Designing an antibody against a Hymenobacteraceae carrier domain

The target was a carrier domain-containing protein from Hymenobacteraceae.

Target sequence: MHSYTNRLRYDVACLISDLKHIETFQLLRKPQLEQHGLELLDVVDIILEVEKKYGVEITDDLPVFTIHDFAHIIEVQSLRQAS

Starting antibody Fv, with each chain numbered sequentially: VH: QVQLQQSGAELVKPGASVKLSCKASGYDFDFFYMYWVKQRPGQGLEWIGEILYEDGTINFNEKFKSKATLTVDKSSSTAYMQLSSLTSEDSAVYYCTRDDGKEYWGQGTLVTVSA VL: DIQMTQSPASLSVSVGETVTITCRASENVGIELAWYQQKQGKSPQLLVYAVNFLEDGVPSRFSGSGSGTQYSLKINSLQSEDFGSYYCQHADKFPYTFGGGTKLEIK

This is the structural model for those sequences.
Amino acid sequence: MHSYTNRLRYDVACLISDLKHIETFQLLRKPQLEQHGLELLDVVDIILEVEKKYGVEITDDLPVFTIHDFAHIIEVQSLRQAS
Amino acid sequence: QVQLQQSGAELVKPGASVKLSCKASGYDFDFFYMYWVKQRPGQGLEWIGEILYEDGTINFNEKFKSKATLTVDKSSSTAYMQLSSLTSEDSAVYYCTRDDGKEYWGQGTLVTVSA
Amino acid sequence: DIQMTQSPASLSVSVGETVTITCRASENVGIELAWYQQKQGKSPQLLVYAVNFLEDGVPSRFSGSGSGTQYSLKINSLQSEDFGSYYCQHADKFPYTFGGGTKLEIK
């Protein structure tokens, strides 16, 4: 049984966990980044690491409030690269 | 290596309940969804639901919400599925599966509901 | 529920041939499309995820394609170990559903 979104959500949570020292499953349970005391500069750090790891471009007009937002951006841009 | 070891075949009567187990070996059990899948001959594969131990998330196929109960025991790294009010339509092979960056499947448990 | 319609239901082919199995979704499933192989008496195994990515250890003779509601699995230069059943599966929204399967028989 497979869900690419679940694989991505977990991967993004692990990335943020390593970068900001927040437990992976706390991030999965509370996917809004502000719930973990992350400030604007923390979110910028996360954006840069996601761009680097997945080869995506996160422009200023894209929402990045939650882990699901990052997973969605990766998913959409992965589909564009496949086409 | 991650392995999923499922409990042995079950022969049960209509109206009874059965509790199937899926033991994970390897590393952290609680970080990954455990999925459950039903396979009947001629009816293909059906997703039953999923459970994540760490945060208690359970998602069901609505079709199975009153039939199946999903639980986990962290101390034994074992996921369980209880099937209630068994009928002949519950006769199937039941799989557990999980994905930690590579997808793994248990060997399946045959449940036969017969008088 | 999103219905996944596979074709053909069964196919009899020789080793070395190229086969294509199709899957039509009743609505757009985007990138959340996977392909499984199930050999007789064995558990299903993931072959392709996110439309066109191969799971680790899957031979390059397998490839996936498609978008929207129309998806395909292609097997180039069929090998004797490729016989069995093939299923598409979506995870776009709950419930996740599988196609009805394609039984691939070797002549």
């Amino acid at each position: 049984m497979h869900s690419y979104t679940n694989r991505l959500r977990y991967d993004v949570a692990c990335l943020i966990s390593d970068l900001k020292h927040i437990e992976t499953f706390q991030l999965l349970r509370k996917p809004q980044l502000e719930q973990h005391g992350l400030e604007l500069l923390d979110v910028v750090d996360i954006i840069l690491e996601v761009e680097k790891k997945y080869g995506v471009e996160i422009t200023d007009d894209l929402p990045v409030f939650t882990i699901h937002d990052f997973a969605h951006i990766i998913e959409v841009q992965s589909l564009r690269q496949a086409s | 290596q991650v392995q999923l070891q499922q409990s042995g075949a079950e022969l049960v009567k209509p109206g009874a309940s059965v509790k199937l187990s899926c033991k994970a070996s390897g590393y952290d059990f609680d970080f990954f969804y455990m999925y459950w899948v039903k396979q009947r001959p001629g009816q293909g594969l059906e997703w039953i639901g999923e459970i994540l131990y760490e945060d208690g998330t359970i998602n069901f196929n609505e079709k199975f919400k009153s039939k199946a109960t999903l639980t986990v025991d962290k101390s034994s790294s074992t996921a369980y599925m209880q099937l209630s009010s068994l009928t002949s339509e519950d006769s199937a092979v039941y799989y557990c599966t999980r994905d930690d960056g590579k997808e793994y499947w248990g060997q399946g448990t045959l449940v036969t509901v017969s008088a | 529920d999103i219905q996944m319609t596979q074709s053909p239901a069964s196919l009899s082919v020789s080793v070395g041939e190229t086969v294509t199995i199709t899957c039509r979704a009743s609505e757009n499933v985007g990138i959340e499309l996977a392909w499984y192989q199930q050999k007789q008496g064995k558990s299903p195994q993931l072959l392709v995820y996110a439309v066109n990515f191969l799971e680790d250890g899957v031979p390059s003779r397998f490839s996936g394609s498609g978008s929207g509601t129309q998806y395909s699995l292609k097997i180039n230069s069929l090998q004797s170990e490729d016989f069995g059943s093939y299923y598409c599966q979506h995870a776009d929204k709950f419930p996740y559903t599988f196609g009805g399967g394609t039984k691939l028989e070797i002549k």

All structures and outcomes here come from a predictive model rather than measurement, and real binding may differ.

The first variant combined light Y49→N and light E55→D, and it ranked far below the starting design. Light Y49 had rested against the target's H2 and Y4, while light E55 formed a salt bridge with target R7. Both replacements are shorter and may have fallen out of reach, but the model found no reliable pose to confirm this.

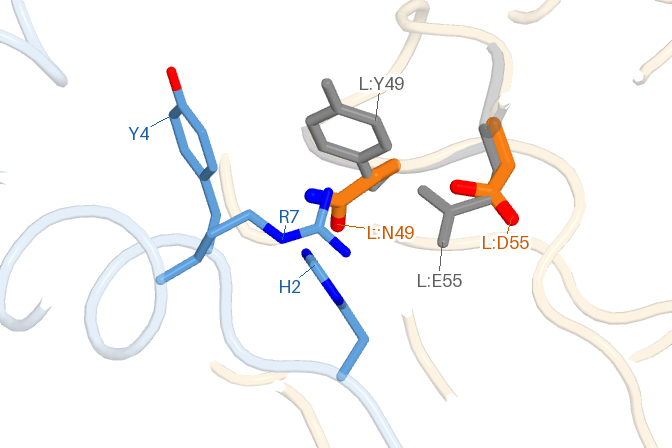
Light Y49→N and E55→D near target H2, Y4 and R7, laid onto the earlier pose, with old side chains gray, new ones orange and target residues blue. Dashes in these pictures mark polar contacts in a single prediction; only those that persist from model to model count as bonds in the text.

With light E55→Q alone, predicted binding was essentially unchanged. The salt bridge to target R7 became a hydrogen bond, and a few contacts elsewhere dropped away. Glutamine keeps glutamate's length without its charge, so reaching R7 with a polar group may have been enough. The starting design stayed in place.

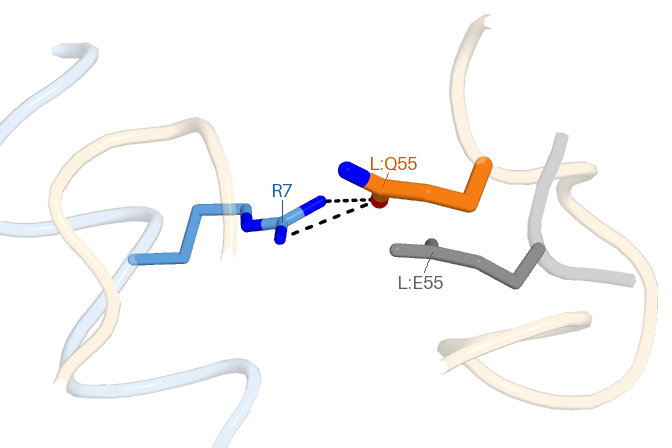
Light E55→Q beside target R7.

Heavy D30→Y, E54→Y and D55→F together brought a large predicted loss. Of these acidic residues, only heavy E54 had even grazed the target, at R29. Aromatic rings add bulk and remove charge from these loops, but the variant could not be placed with confidence, and the old contacts do not explain the drop.

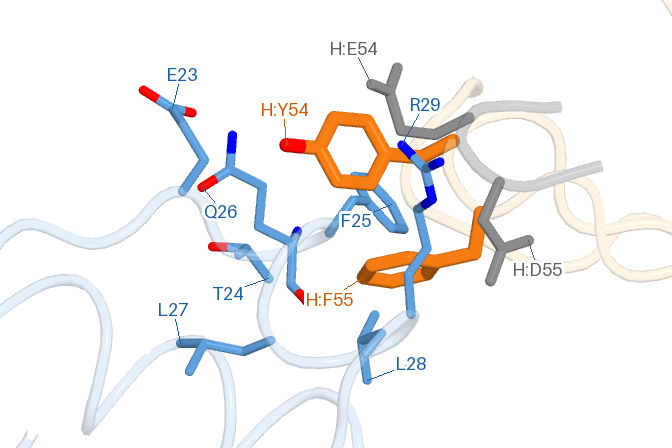
Heavy E54→Y and D55→F, laid onto the earlier pose, near target residues E23 to R29.

Light E32→R made the antibody far less likely to bind, by the model. The glutamate had hydrogen bonded to the backbone of target Y4 and T5 and to the T5 side chain. It also sat near target E75, so a positive charge might have seemed a better match, yet no dependable pose emerged. Arginine cannot accept hydrogen bonds as a carboxylate does, which probably outweighed any relief from repulsion.

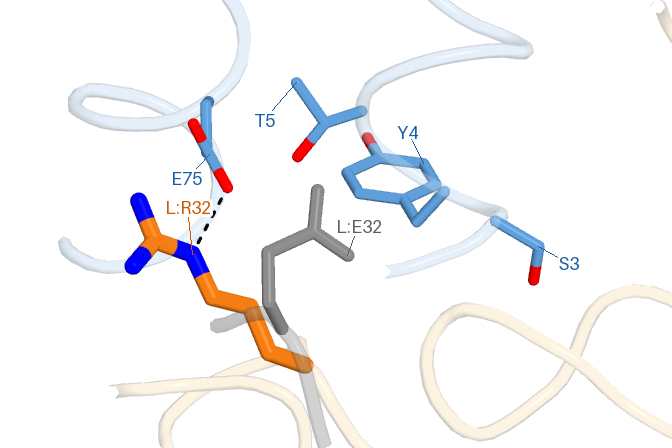
Light E32→R with target S3, Y4, T5 and E75.

The variant with heavy Y35→R ranked lower. Tyrosine had served two purposes, lying against target M1 and hydrogen bonding to N6. The new pose was uncertain, but a flexible, charged side chain was plausibly a poor substitute for a ring lining the methionine's pocket.

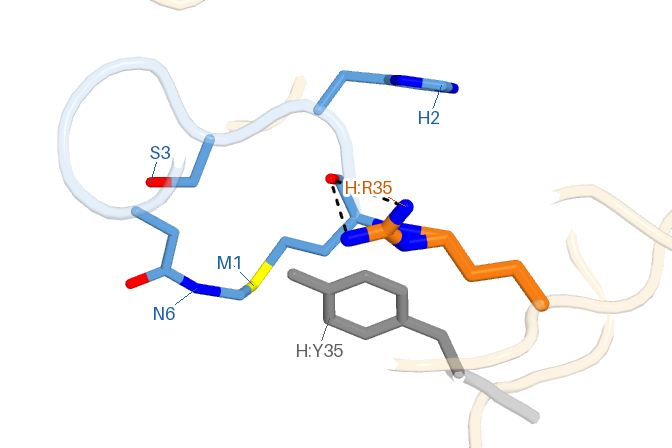
Heavy Y35→R among target M1, H2, S3 and N6.

Pairing heavy F32→Y with light I31→S improved predicted binding. Heavy Y32 kept the ring contact with target Y10 and added a hydrogen bond to it. Light I31 had touched target Y4, E75, S78 and L79; the smaller serine kept L79 and hydrogen bonded to E75. Either mutation could have supplied the gain, and both went forward as the best design so far.

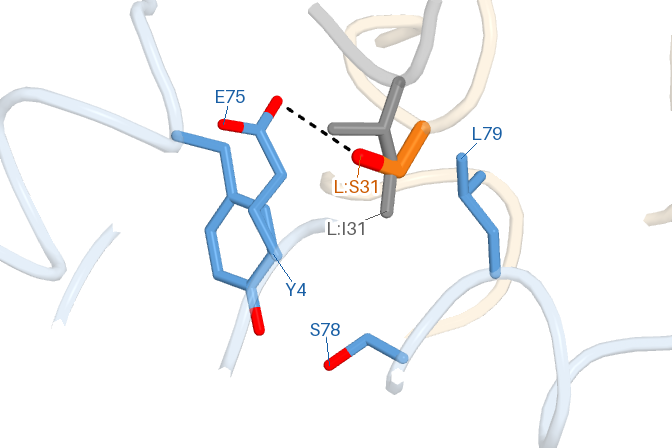
Light I31→S facing target Y4, E75, S78 and L79.

On that background, heavy T57→E, light S31→L and light F53→K gave a predicted gain. Light L31 gave up the hydrogen bond to target E75 but recovered contact with Y4 and S78 while keeping L79, a largely nonpolar patch suited to leucine. Heavy 57 had no lasting target contact before or after, and light 53 only brushed Y4 in both forms. Elsewhere, heavy V37 met target M1, while heavy Y32 lost its hydrogen bond. Leucine offers the most visible explanation, though it was not tested alone. All three mutations were kept.

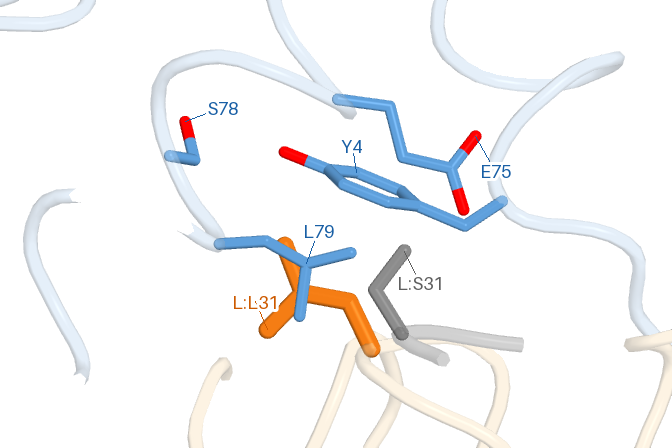
Light S31→L against target Y4, E75, S78 and L79.

Next came heavy G101→E, light Y49→W and light A91→T, which ranked far below the best design so far. Heavy E101 made a backbone hydrogen bond to target R7 but no salt bridge. Light W49 kept target H2 and R7 but lost Y4, and light T91 touched S3 as alanine had. Target M1 gained heavy W105 but lost heavy V37, heavy T97 and a hydrogen bond from heavy E103. The added bulk may have unseated the target's N-terminus.

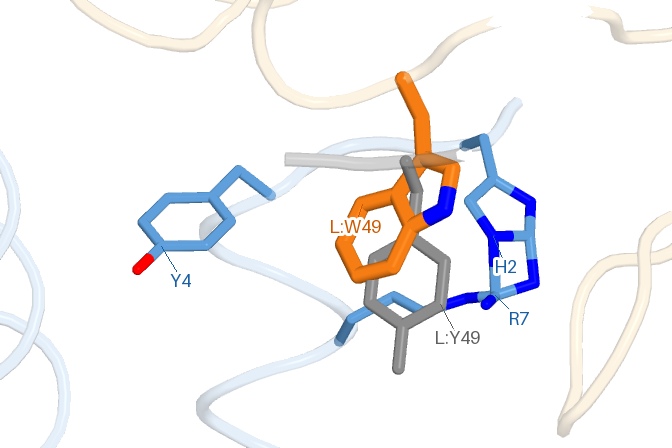
Light Y49→W with target H2, Y4 and R7.

Predicted binding fell sharply with heavy F31→Y and light E32→N. Heavy Y31 still met target F25 and L28 but lost R29 and a backbone hydrogen bond to Y10. Light N32 retained only the bond to the Y4 backbone, and light Y36 let go of target M1. Together with the arginine result, this suggested that light 32 needed glutamate's reach and carboxylate, although the heavy mutation may have shared the cost.

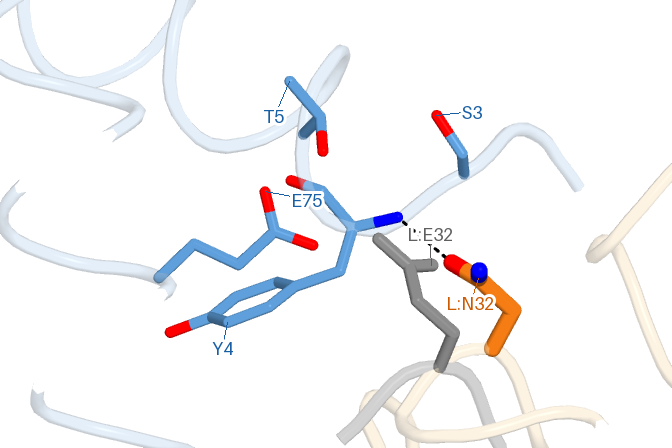
Light E32→N beside target S3, Y4, T5 and E75.

Heavy F31→L with light L31→Y reduced predicted binding. Heavy L31 touched target T24 and F25 but no longer reached Y10, L28 or R29. Light Y31 kept leucine's partners and extended to target A82. That wider contact did not rescue the pair, perhaps because the smaller heavy side chain covered its patch less well.

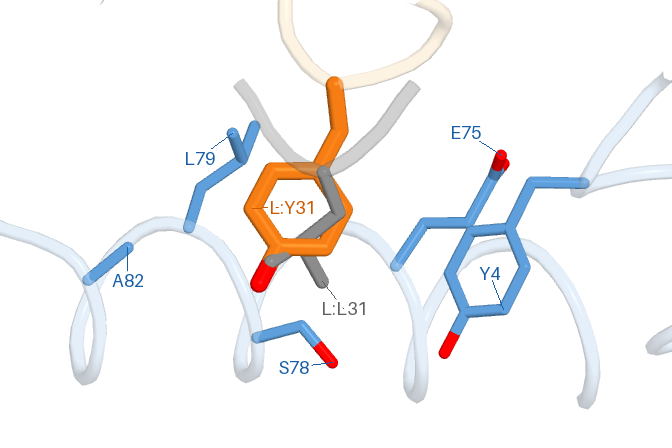
Light L31→Y with target Y4, E75, S78, L79 and A82.

A variant carrying heavy T97→Y and light Y96→E ranked lower. Both original residues had bordered target M1. Heavy Y97 met H2 instead, and light E96 made only glancing contact with M1 and H2. Heavy V37 and W47 also lost M1, and heavy D99 lost its hydrogen bond to H2. A ring added on one side and removed on the other probably distorted the methionine's pocket.

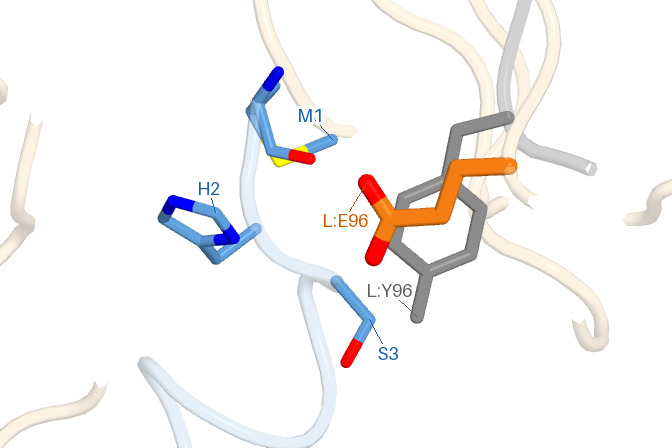
Light Y96→E near target M1, H2 and S3.

By the model, heavy K102→E plus light A91→L was less likely to bind. Heavy 102 only skimmed target R7 with either charge. Light L91 reached target H2 as well as S3, and the pose shifted. New contacts appeared, including a salt bridge from heavy D30 to target R29, but heavy Y32 left Y10 and heavy Y35 lost its bond to N6. Leucine may have been too large for the space beside S3.

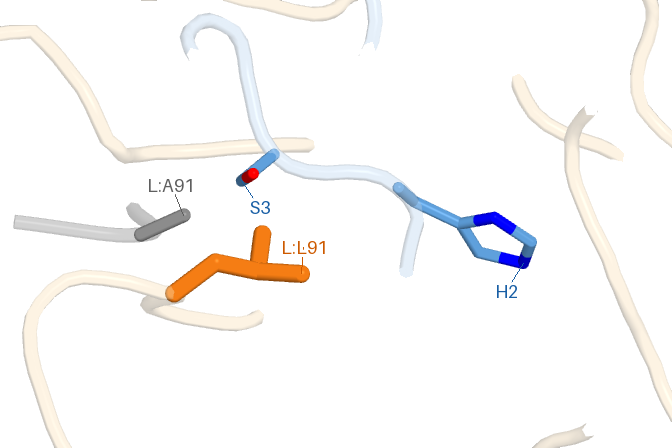
Light A91→L next to target H2 and S3.

Combining heavy Y32→M, light A34→D and light E55→T caused a large predicted loss. Heavy M32 abandoned target Y10 and only grazed L28. Light D34 put a charge near M1 and H2 without bonding to either, and light T55 lost the link to R7. Unlike glutamine, threonine was probably too short to reach it, though any of these mutations could have contributed.

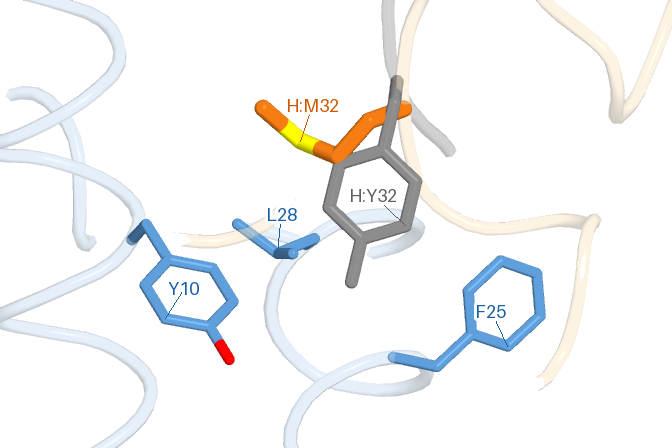
Heavy Y32→M with target Y10, F25 and L28.

Heavy E103→D, light D92→Y and light Y96→W left the ranking about the same. The shorter heavy D103 lost its hydrogen bond to the target M1 backbone, while heavy T97 gained one. Light W96 touched both M1 and S3, light Y36 lost M1, and light 92 stayed clear of the target. Gains and losses may have cancelled, and the mutations were not kept.

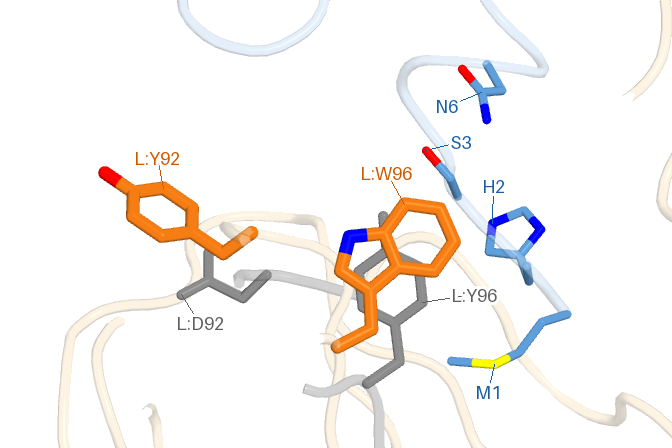
Light Y96→W and D92→Y near target M1, H2, S3 and N6.

Light Y96→R, made alone, ranked higher than the best design so far. Arginine lay against target M1 as tyrosine had, while heavy D100 gained contact with target Y10 and light A34 with H2. Its long carbon chain may cover methionine much as a ring does, and better than glutamate did. It formed no salt bridge with the target, and the contacts only partly explain the gain.

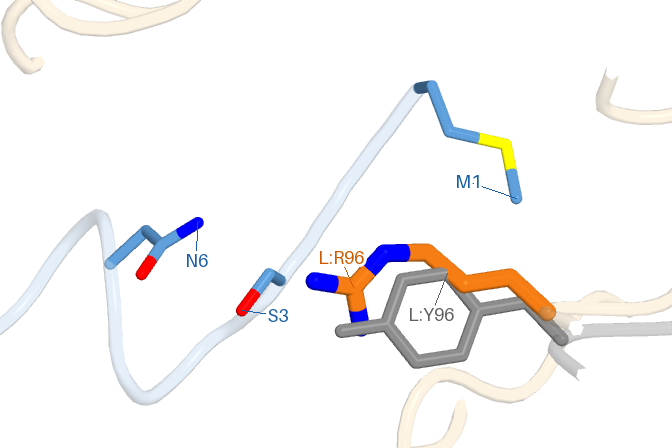
Light Y96→R beside target M1, S3 and N6.

This variant was the best overall and ranked far above the start, with a moderately confident predicted interface. It carried heavy F32→Y and T57→E, and light I31→L, F53→K and Y96→R.

Final sequence: VH: QVQLQQSGAELVKPGASVKLSCKASGYDFDFYYMYWVKQRPGQGLEWIGEILYEDGEINFNEKFKSKATLTVDKSSSTAYMQLSSLTSEDSAVYYCTRDDGKEYWGQGTLVTVSA VL: DIQMTQSPASLSVSVGETVTITCRASENVGLELAWYQQKQGKSPQLLVYAVNKLEDGVPSRFSGSGSGTQYSLKINSLQSEDFGSYYCQHADKFPRTFGGGTKLEIK

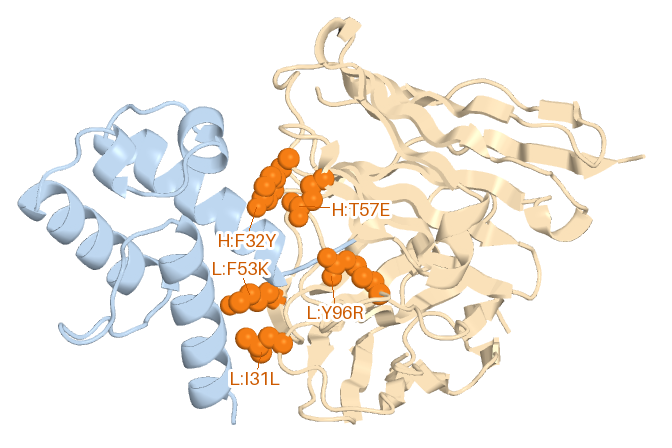
The final complex, with the target pale blue, the antibody pale orange and side chains that differ from the start shown as orange spheres.

The predictions favor a binder that encloses the target's N-terminus. Target M1 sat among heavy Y35, V37, W47 and T97 and light Q89, R96 and F98, with heavy E103 bonding to its backbone and heavy D99 to H2. Tyrosine was preferred to arginine at heavy 35, whereas arginine beat tyrosine at light 96. Added bulk at heavy 97 or light 91 appeared only in lower-ranked combinations, as did replacements for light Y49.

Along the adjoining helix, the model favors glutamate at light 32 for the target's Y4 and T5, even with E75 nearby. Target R7 paired with heavy D99 and light 55, where glutamate or glutamine served. An aromatic ring at heavy 32 suited target Y10, and leucine at light 31 fitted Y4, S78 and L79. At the edge, heavy E54 ended in a salt bridge with target R29. Heavy F31 also looks worth keeping, although it had no firm contact in the final pose.

The clearest things to avoid for predicted binding are arginine at light 32 or heavy 35, each tested alone. With less certainty, the predictions also argue against shortening light 55, crowding the space around target M1 to S3, and trading the acidic heavy loop residues for aromatic ones.